The starting design is a 124-residue nanobody directed at bacterial dihydroneopterin aldolase, an enzyme of folate synthesis. All structures and binding outcomes here come from computational prediction, with nothing measured in the laboratory.

Target sequence: MIEFDINGIKLYGFHGLYERERELGQFFKIDISYIMKKGKPYPDYTEVIKTATDVFLEHKYHYLEDVADALCDKILSLFHVESVKIRVTKLHPPLNIDVENVSCTVEKRK

Starting nanobody: QVQLVESGGGLVQTGDSLRLSCAASGRTSSINIMGWFRQAPGKERELVAAIPWSGGSAYYADFAKGRFTISRDNAKNMLYLRMSSLKPEDTAVYYCAALETYGAINLESYYDYWGQGTQVTVSS

This is the structural model for those sequences.
Amino acid sequence: MIEFDINGIKLYGFHGLYERERELGQFFKIDISYIMKKGKPYPDYTEVIKTATDVFLEHKYHYLEDVADALCDKILSLFHVESVKIRVTKLHPPLNIDVENVSCTVEKRK
Amino acid sequence: QVQLVESGGGLVQTGDSLRLSCAASGRTSSINIMGWFRQAPGKERELVAAIPWSGGSAYYADFAKGRFTISRDNAKNMLYLRMSSLKPEDTAVYYCAALETYGAINLESYYDYWGQGTQVTVSS
């Protein structure tokens, strides 16, 4: 089993349940982990990053779960991987409580 | 179509503070994110801090948190980096950069415009 990790992609995005999140935006982090398929060419990780960035910016989602879900689906469809795990983090969530960040992790397999 | 000019670098001592400035001109209404990068001798450029041009919170690299402050003055088209508690490890050329489209803010290849850089040297 070969696992490949791409950690710490930083993006500015407009996802969130609150209207101000979708209007003003905030910083996010994306972490990607995938298991390579035996006997297949390894994915070009620079193309994986580009794919994730494009999907992340394509739509405005209300829920982190949907962002992570869309990222998993697109990576599985374009690359020879057995599975992919995506964590999407709001680095400074606009909450009234002292929380460092919030994140959602979605894992999918072919 | 956007020009960026840094200033404010120089030679300082460990523990000093320094403020870098970046003047933006041209089609500045097209900018969405501005950032500061730095490049130490023999190393790759790394993000120091980034700020959305129209609002929102700034992002800081781990080494900058608590010591550096990024800010902007949209009326003057100026970006600033106030650096405090400077260490010899902060010695680098500091670059102002602008991103017209949203993309990965910590990857230099996504930035559309760059200044020529300003040298900061921190002596022990």

Numbering runs sequentially along each chain, without an antibody scheme. The nanobody's CDR3 lies along a target strand, where I105 makes a backbone hydrogen bond with K10 and N106 bonds to the backbone of G8 and K10. Binder residues I33 (CDR1), P52 and Y59 (CDR2) gather around the target's F27, while Y102 and Y110 (CDR3) reach a target helix at L57 and T53, respectively. Each variant is built on, and compared with, the best design so far, called the template.

## Variant 1: Y102R, A104G, N106H

In CDR3, Y102 rests against target Y12, F14 and L57, A104 grazes I9, K10, L11 and T53, and N106 bonds to the strand backbone. The three substitutions are predicted to weaken binding. No reliable pose emerges, so the cause is uncertain, though losing both an aromatic ring and the asparagine's bonding geometry could explain it.

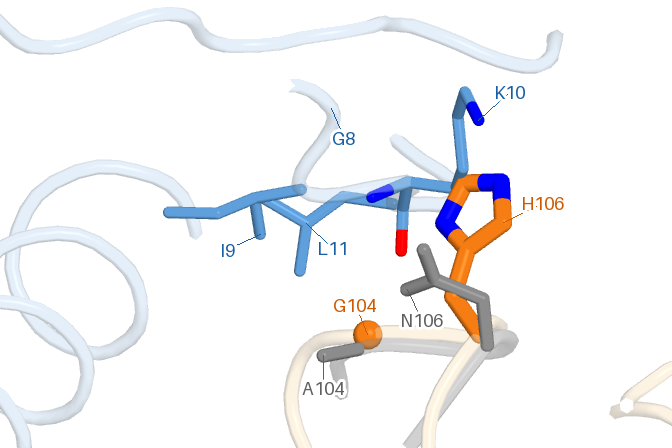
N106H and A104G, laid onto the earlier design's pose beside target G8, I9, K10 and L11, with old side chains gray, new ones orange and target residues blue. Each close-up shows one of several predicted models, with close polar atoms joined by dashes; the description keeps to bonds found in a majority of the models.

## Variant 2: I33V, Y59F

Binder I33 contacts target Y12 and F27, while Y59 hydrogen-bonds to K10 and leans on K10, F27 and L91. This variant is expected to be a weaker binder, and its placement is uncertain. Valine shortens a hydrophobic contact and phenylalanine lacks the hydroxyl available to bond with K10; either might matter.

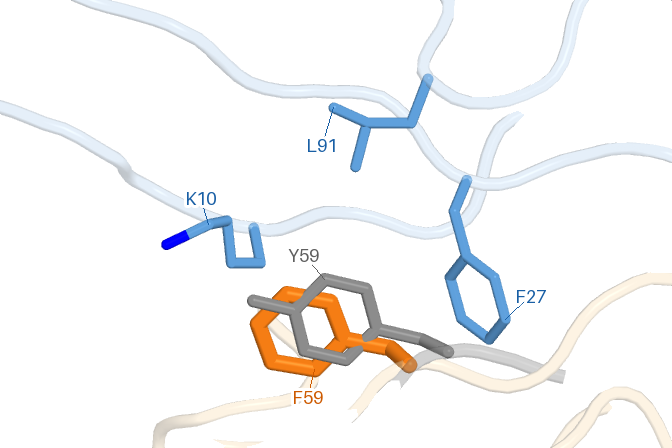
Y59F with target K10, F27 and L91.

## Variant 3: A58T, Y110F

A58 in CDR2 only brushes target F27 and H92, and Y110 in CDR3 sits against T53. The pair is predicted to strengthen binding and becomes the template. F110 now touches I49 as well as T53, T58 still skims F27, and binder S57 gains contact with F27. A ring without a hydroxyl may suit this partly hydrophobic helix face, although the two substitutions are not tested separately.

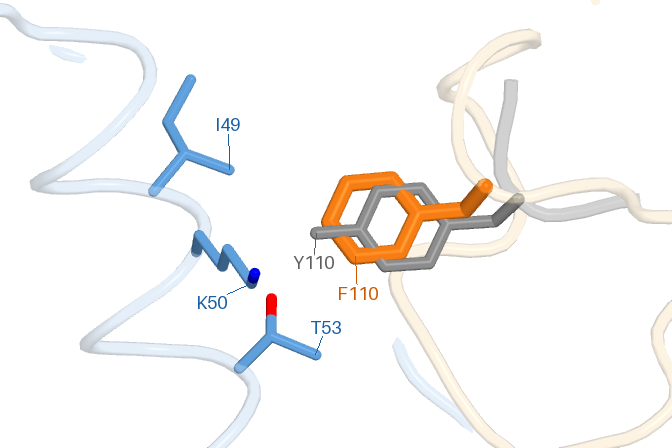
Y110F with target I49, K50 and T53.

## Variant 4: A50F, I105F

Binder A50, in CDR2, lies just within reach of target F27. I105 contacts K10 and F27 alongside its backbone bond. Predicted binding is much weaker, with no dependable pose. Two added rings may overcrowd the space around F27.

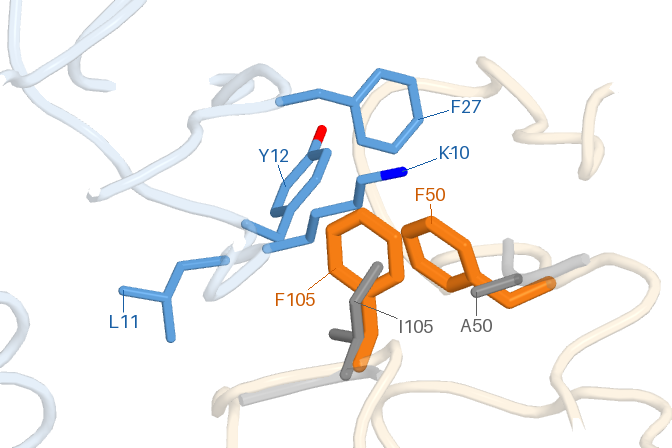
I105F and A50F with target K10, L11, Y12 and F27.

## Variant 5: G103P, N106D

Binder G103 passes lightly over target K10, L11, T53 and L57, and N106 bonds to G8 and K10. Together the substitutions are predicted to weaken binding sharply, leaving the pose unresolved. Proline restricts the backbone and removes its NH, while aspartate cannot donate hydrogen bonds as asparagine does. Both could disturb pairing with the strand.

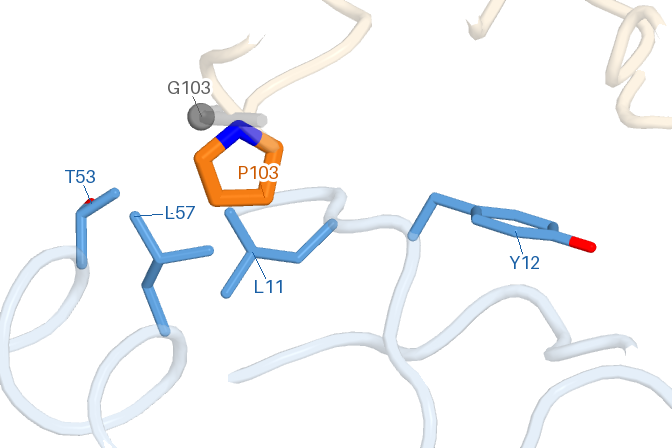
G103P with target L11, Y12, T53 and L57.

## Variant 6: P52S, N106F

P52 in CDR2 nestles against target Y12 and F27, and N106 holds the strand backbone. A far weaker binder is expected, and no trustworthy complex is obtained. Serine offers less nonpolar surface to the target's rings, and phenylalanine has no side-chain group to replace the asparagine's bonds.

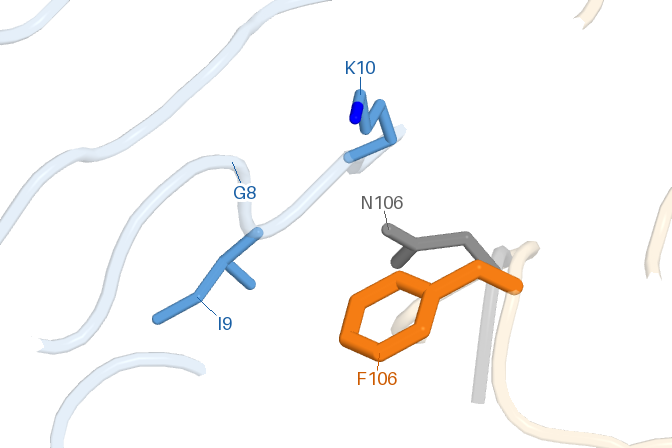
N106F with target G8, I9 and K10.

## Variant 7: Y59F, G103N, L107S

Binder Y59 bonds to target K10, G103 skims the strand and helix, and L107 in CDR3 touches I49. The combination is predicted to weaken binding. With the pose in doubt, possible causes include the missing hydroxyl, crowding at 103 and lost hydrophobic cover for I49.

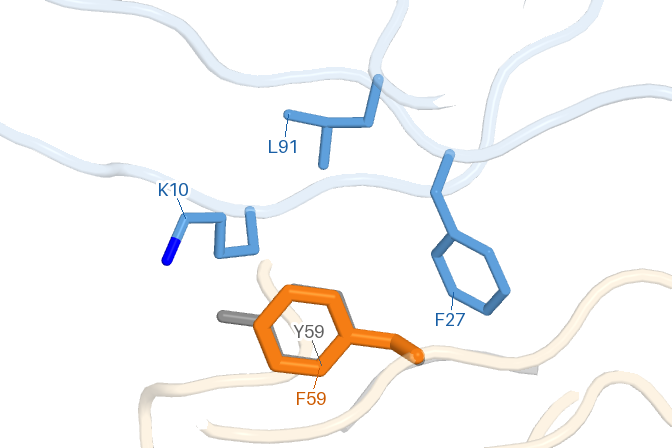
Y59F beside target K10, F27 and L91.

## Variant 8: Y59F, Y102V

Both binder tyrosines are engaged, Y59 with target K10, F27 and L91, and Y102 with Y12, F14 and L57. Replacing them is predicted to weaken binding greatly, and the nanobody has no clear placement. Beyond the hydroxyl lost at 59, valine is probably too short to span the tyrosine's contacts at 102.

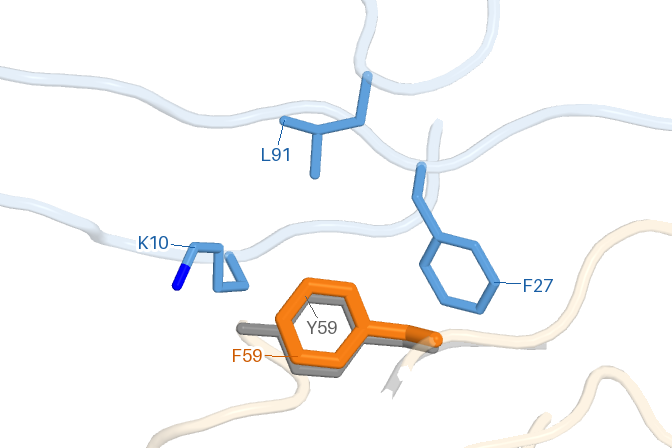
Y59F and the neighbouring target residues K10, F27 and L91.

## Variant 9: S54A, I105V, N106S

S54 in CDR2 has only a glancing contact with target Y12, whereas I105 and N106 both bond to the strand. This variant is expected to be a much weaker binder and yields no reliable pose. Valine keeps the backbone groups but covers less surface, and serine may not reach the asparagine's partners.

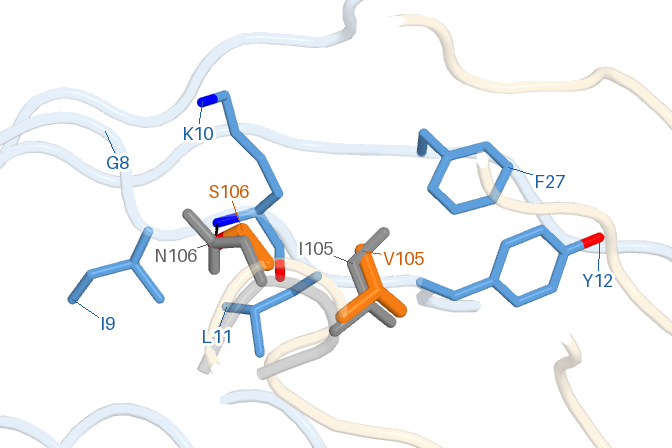
I105V and N106S with target G8, I9, K10, L11, Y12 and F27.

## Variant 10: Y102S, A104Y

Binder Y102 lies against target Y12, F14 and L57, while A104 faintly contacts I9, K10, L11 and T53. Predicted binding falls steeply, and the pose is undetermined. Moving the ring two positions may strip one hydrophobic patch while overfilling the space between strand and helix.

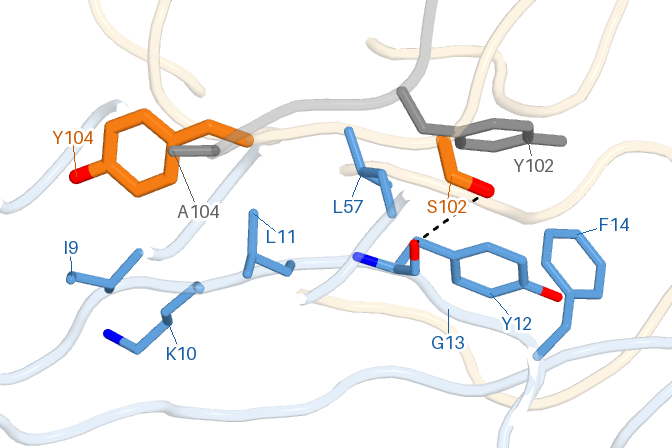
A104Y and Y102S with target I9, K10, L11, Y12, G13, F14 and L57.

## Variant 11: G56S, T101R

Neither G56 in CDR2 nor T101 in CDR3 touches the target consistently. The variant is expected to be a stronger binder, and both substitutions carry forward. S56 forms a hydrogen bond to target Y12, while R101 has no persistent partner in this model. The new bond is the visible explanation, but an indirect contribution from arginine remains possible.

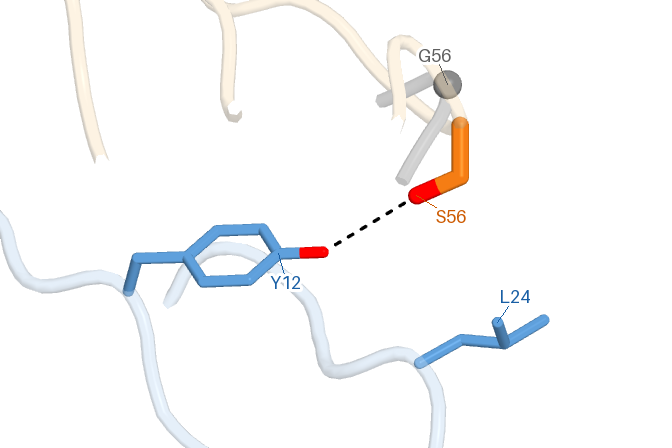
G56S with target Y12 and L24.

## Variant 12: A50M, A104E

Binder A50 grazes target F27, and A104 sits loosely by I9, K10, L11 and T53. These substitutions are predicted to weaken binding considerably, with no credible pose. Glutamate would bring a charge among nonpolar side chains, and methionine may be too long for its site.

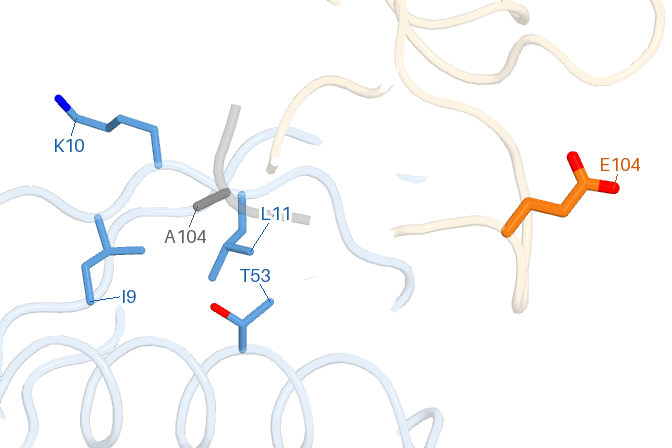
A104E, laid onto the earlier design's pose, with target I9, K10, L11 and T53.

## Variant 13: S57F, N106D

S57 in CDR2 touches target F27, and N106 bonds to the backbone of G8 and K10. The expected result is a far weaker binder, whose position remains uncertain. Aspartate again removes a hydrogen-bond donor, and the larger residue at 57 may crowd F27.

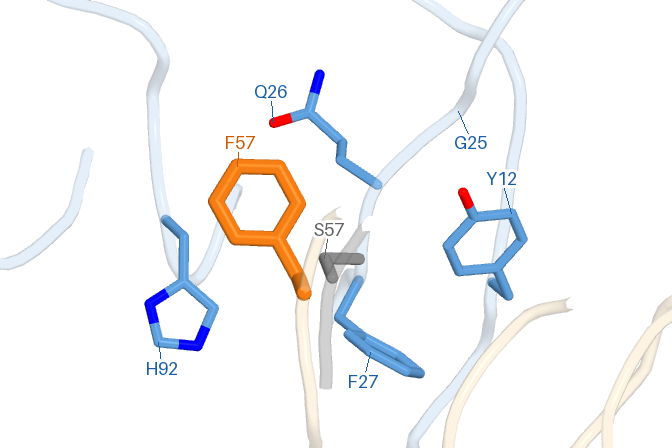
S57F with target Y12, G25, Q26, F27 and H92.

## Variant 14: Y102N, N106D

Binder Y102 covers target Y12, F14 and L57, with N106 fastened farther along the strand. The pair is predicted to weaken binding markedly, and no pose is well supported. Asparagine is a poor stand-in for a ring, and the nearby positive K10 apparently does not make up for putting aspartate at 106.

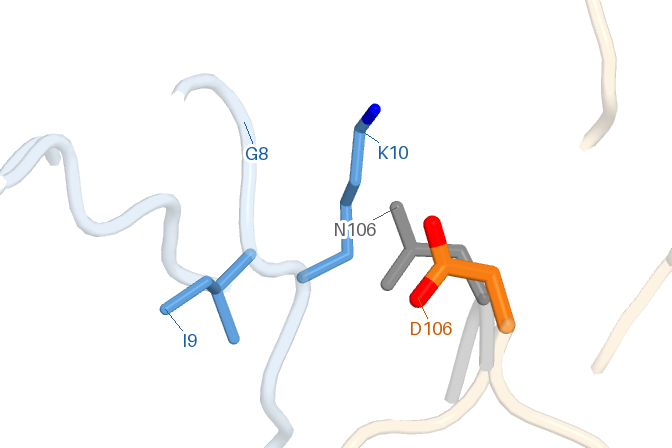
N106D with target G8, I9 and K10.

## Variant 15: L99K, E100R, A104V

In CDR3, L99 and E100 make no lasting target contact, and A104 only brushes I9, K10, L11 and T53. This set is predicted to strengthen binding greatly and becomes the template.

V104 now fits against target I9, L11 and T53. Binder G103 gains a backbone hydrogen bond with Y12, and I105 reaches L11, although Y102 loses L57. Valine is compact, hydrophobic and comfortable in extended backbones, so it plausibly fills the gap and improves strand pairing. K99 and R100 still lack steady partners, but could contribute through charge or loop shape.

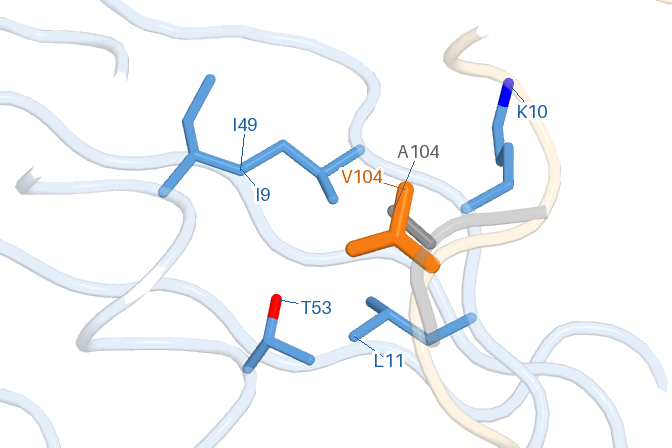
A104V with target I9, K10, L11, I49 and T53.

## Variant 16: P52K, Y102H

Binder P52 contacts target Y12 and F27, and Y102 now contacts Y12 and F14. A much weaker binder is expected, with no secure placement. Lysine puts a flexible, charged chain against aromatic surface, and histidine supplies a smaller, more polar ring.

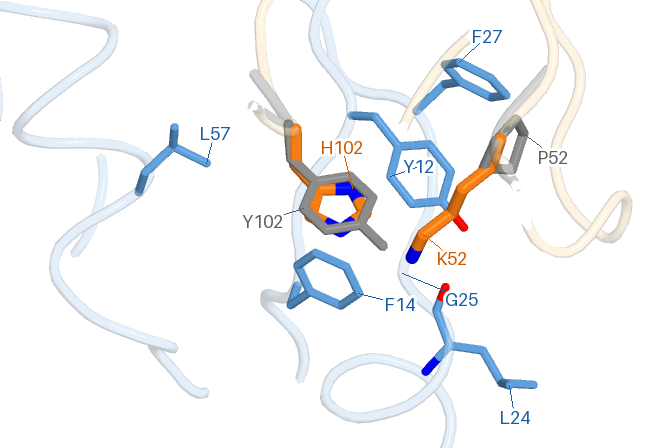
Y102H and P52K, laid onto the earlier design's pose, with target Y12, F14, L24, G25, F27 and L57.

## Variant 17: R101I, G103I

In the current template, binder R101 forms a salt bridge with target D54 and lies against L57, while G103 pairs with the Y12 backbone. The two isoleucines are predicted to weaken binding severely, and the pose becomes unreliable. Isoleucine cannot form the salt bridge, and a branched side chain at 103 may obstruct the close backbone approach.

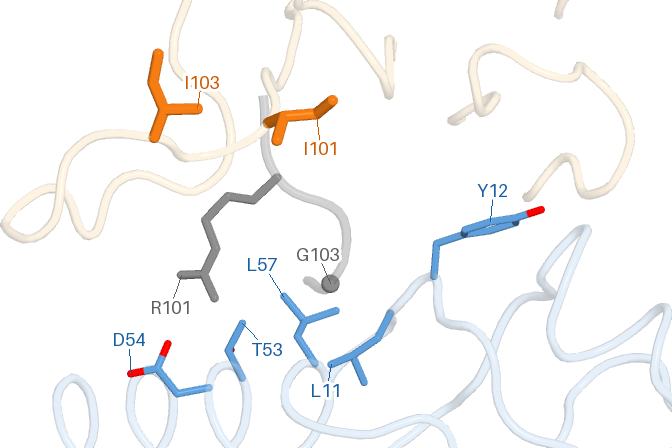
R101I and G103I, laid onto the earlier design's pose, with target L11, Y12, T53, D54 and L57.

## Variant 18: S57Y, V104G

Binder S57 touches target F27, and V104 sits against I9, L11 and T53. Predicted binding weakens greatly. The nanobody shifts: Y57 still meets F27, but G104 has no stable contact. Binder I33 and S56 lose their interactions with Y12, and R101 loses its bridge to D54. This fits a role for valine in seating the loop, though the bulky tyrosine could also drive the shift.

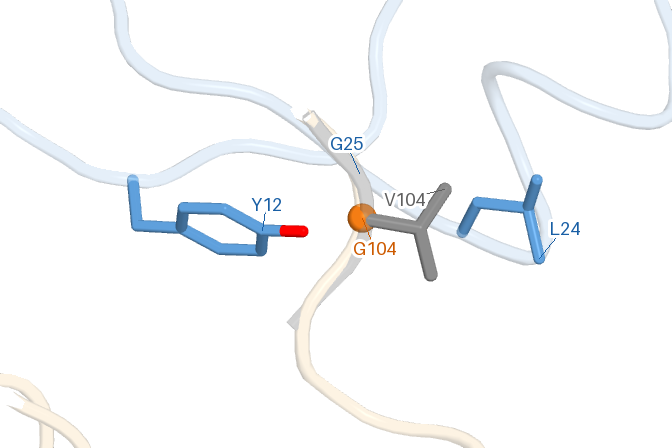
V104G, with the old binder laid onto the new pose and target Y12, L24 and G25 drawn.

## Variant 19: Y102L, F110W

Binder Y102 rests on target Y12 and F14, and F110 on I49 and T53. The variant is expected to be a far weaker binder and has no dependable pose. Leucine keeps hydrophobicity but loses the flat aromatic face, while tryptophan may be too large against the helix.

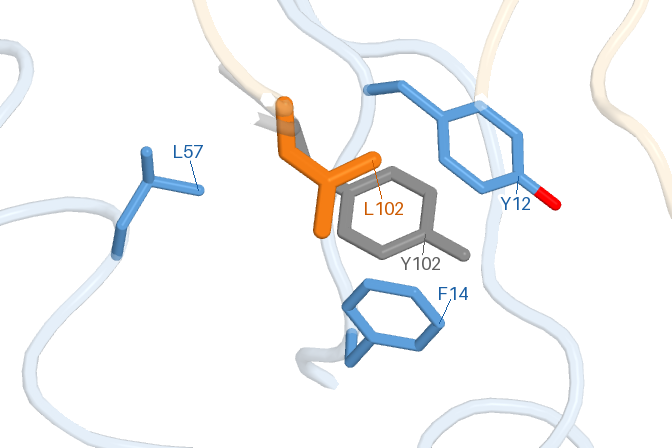
Y102L with target Y12, F14 and L57.

## The final design

The best design overall is variant 15, carrying G56S, A58T, L99K, E100R, T101R, A104V and Y110F. It is expected to be a much stronger binder than the start, and its interface is modelled with confidence.

Final nanobody: QVQLVESGGGLVQTGDSLRLSCAASGRTSSINIMGWFRQAPGKERELVAAIPWSGSSTYYADFAKGRFTISRDNAKNMLYLRMSSLKPEDTAVYYCAAKRRYGVINLESFYDYWGQGTQVTVSS

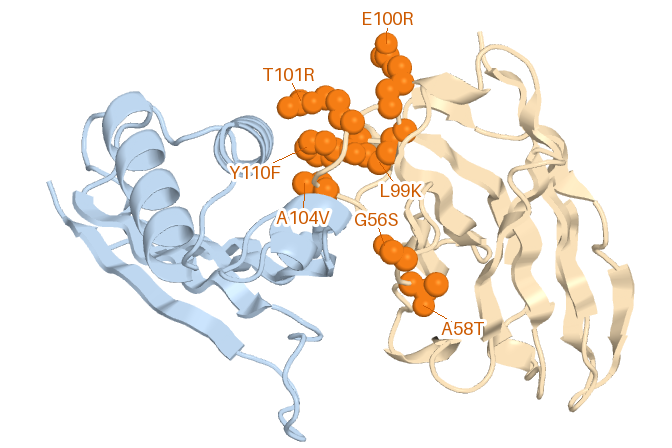
The whole final complex, with the target pale blue, the binder pale orange and side chains that differ from the start as orange spheres.

## What the predictions favor

The predictions favor a CDR3 that pairs with the target strand from G8 to Y12, through the backbones of binder G103 and I105 and an asparagine at 106. Between them, valine at 104 suits the hydrophobic space by target I9, L11 and T53. Variants with glycine, tyrosine or glutamate there are all predicted to weaken binding.

Around the target's aromatic residues, the models favor binder Y102 against Y12 and F14, I33 and P52 against Y12, and small serines at 56 and 57, bonding to Y12 and touching F27, respectively. Y59 supplies both a ring for F27 and L91 and a hydrogen bond to K10. On the target helix, binder L107 and F110 cover I49, and R101 pairs with D54.

The changes to avoid are replacing binder Y59, Y102, G103 or N106, resizing I105, putting polar residues at 52, and adding bulk at 50, 57 or 110. Every variant changes several residues, so these preferences are inferred from combinations rather than established one position at a time.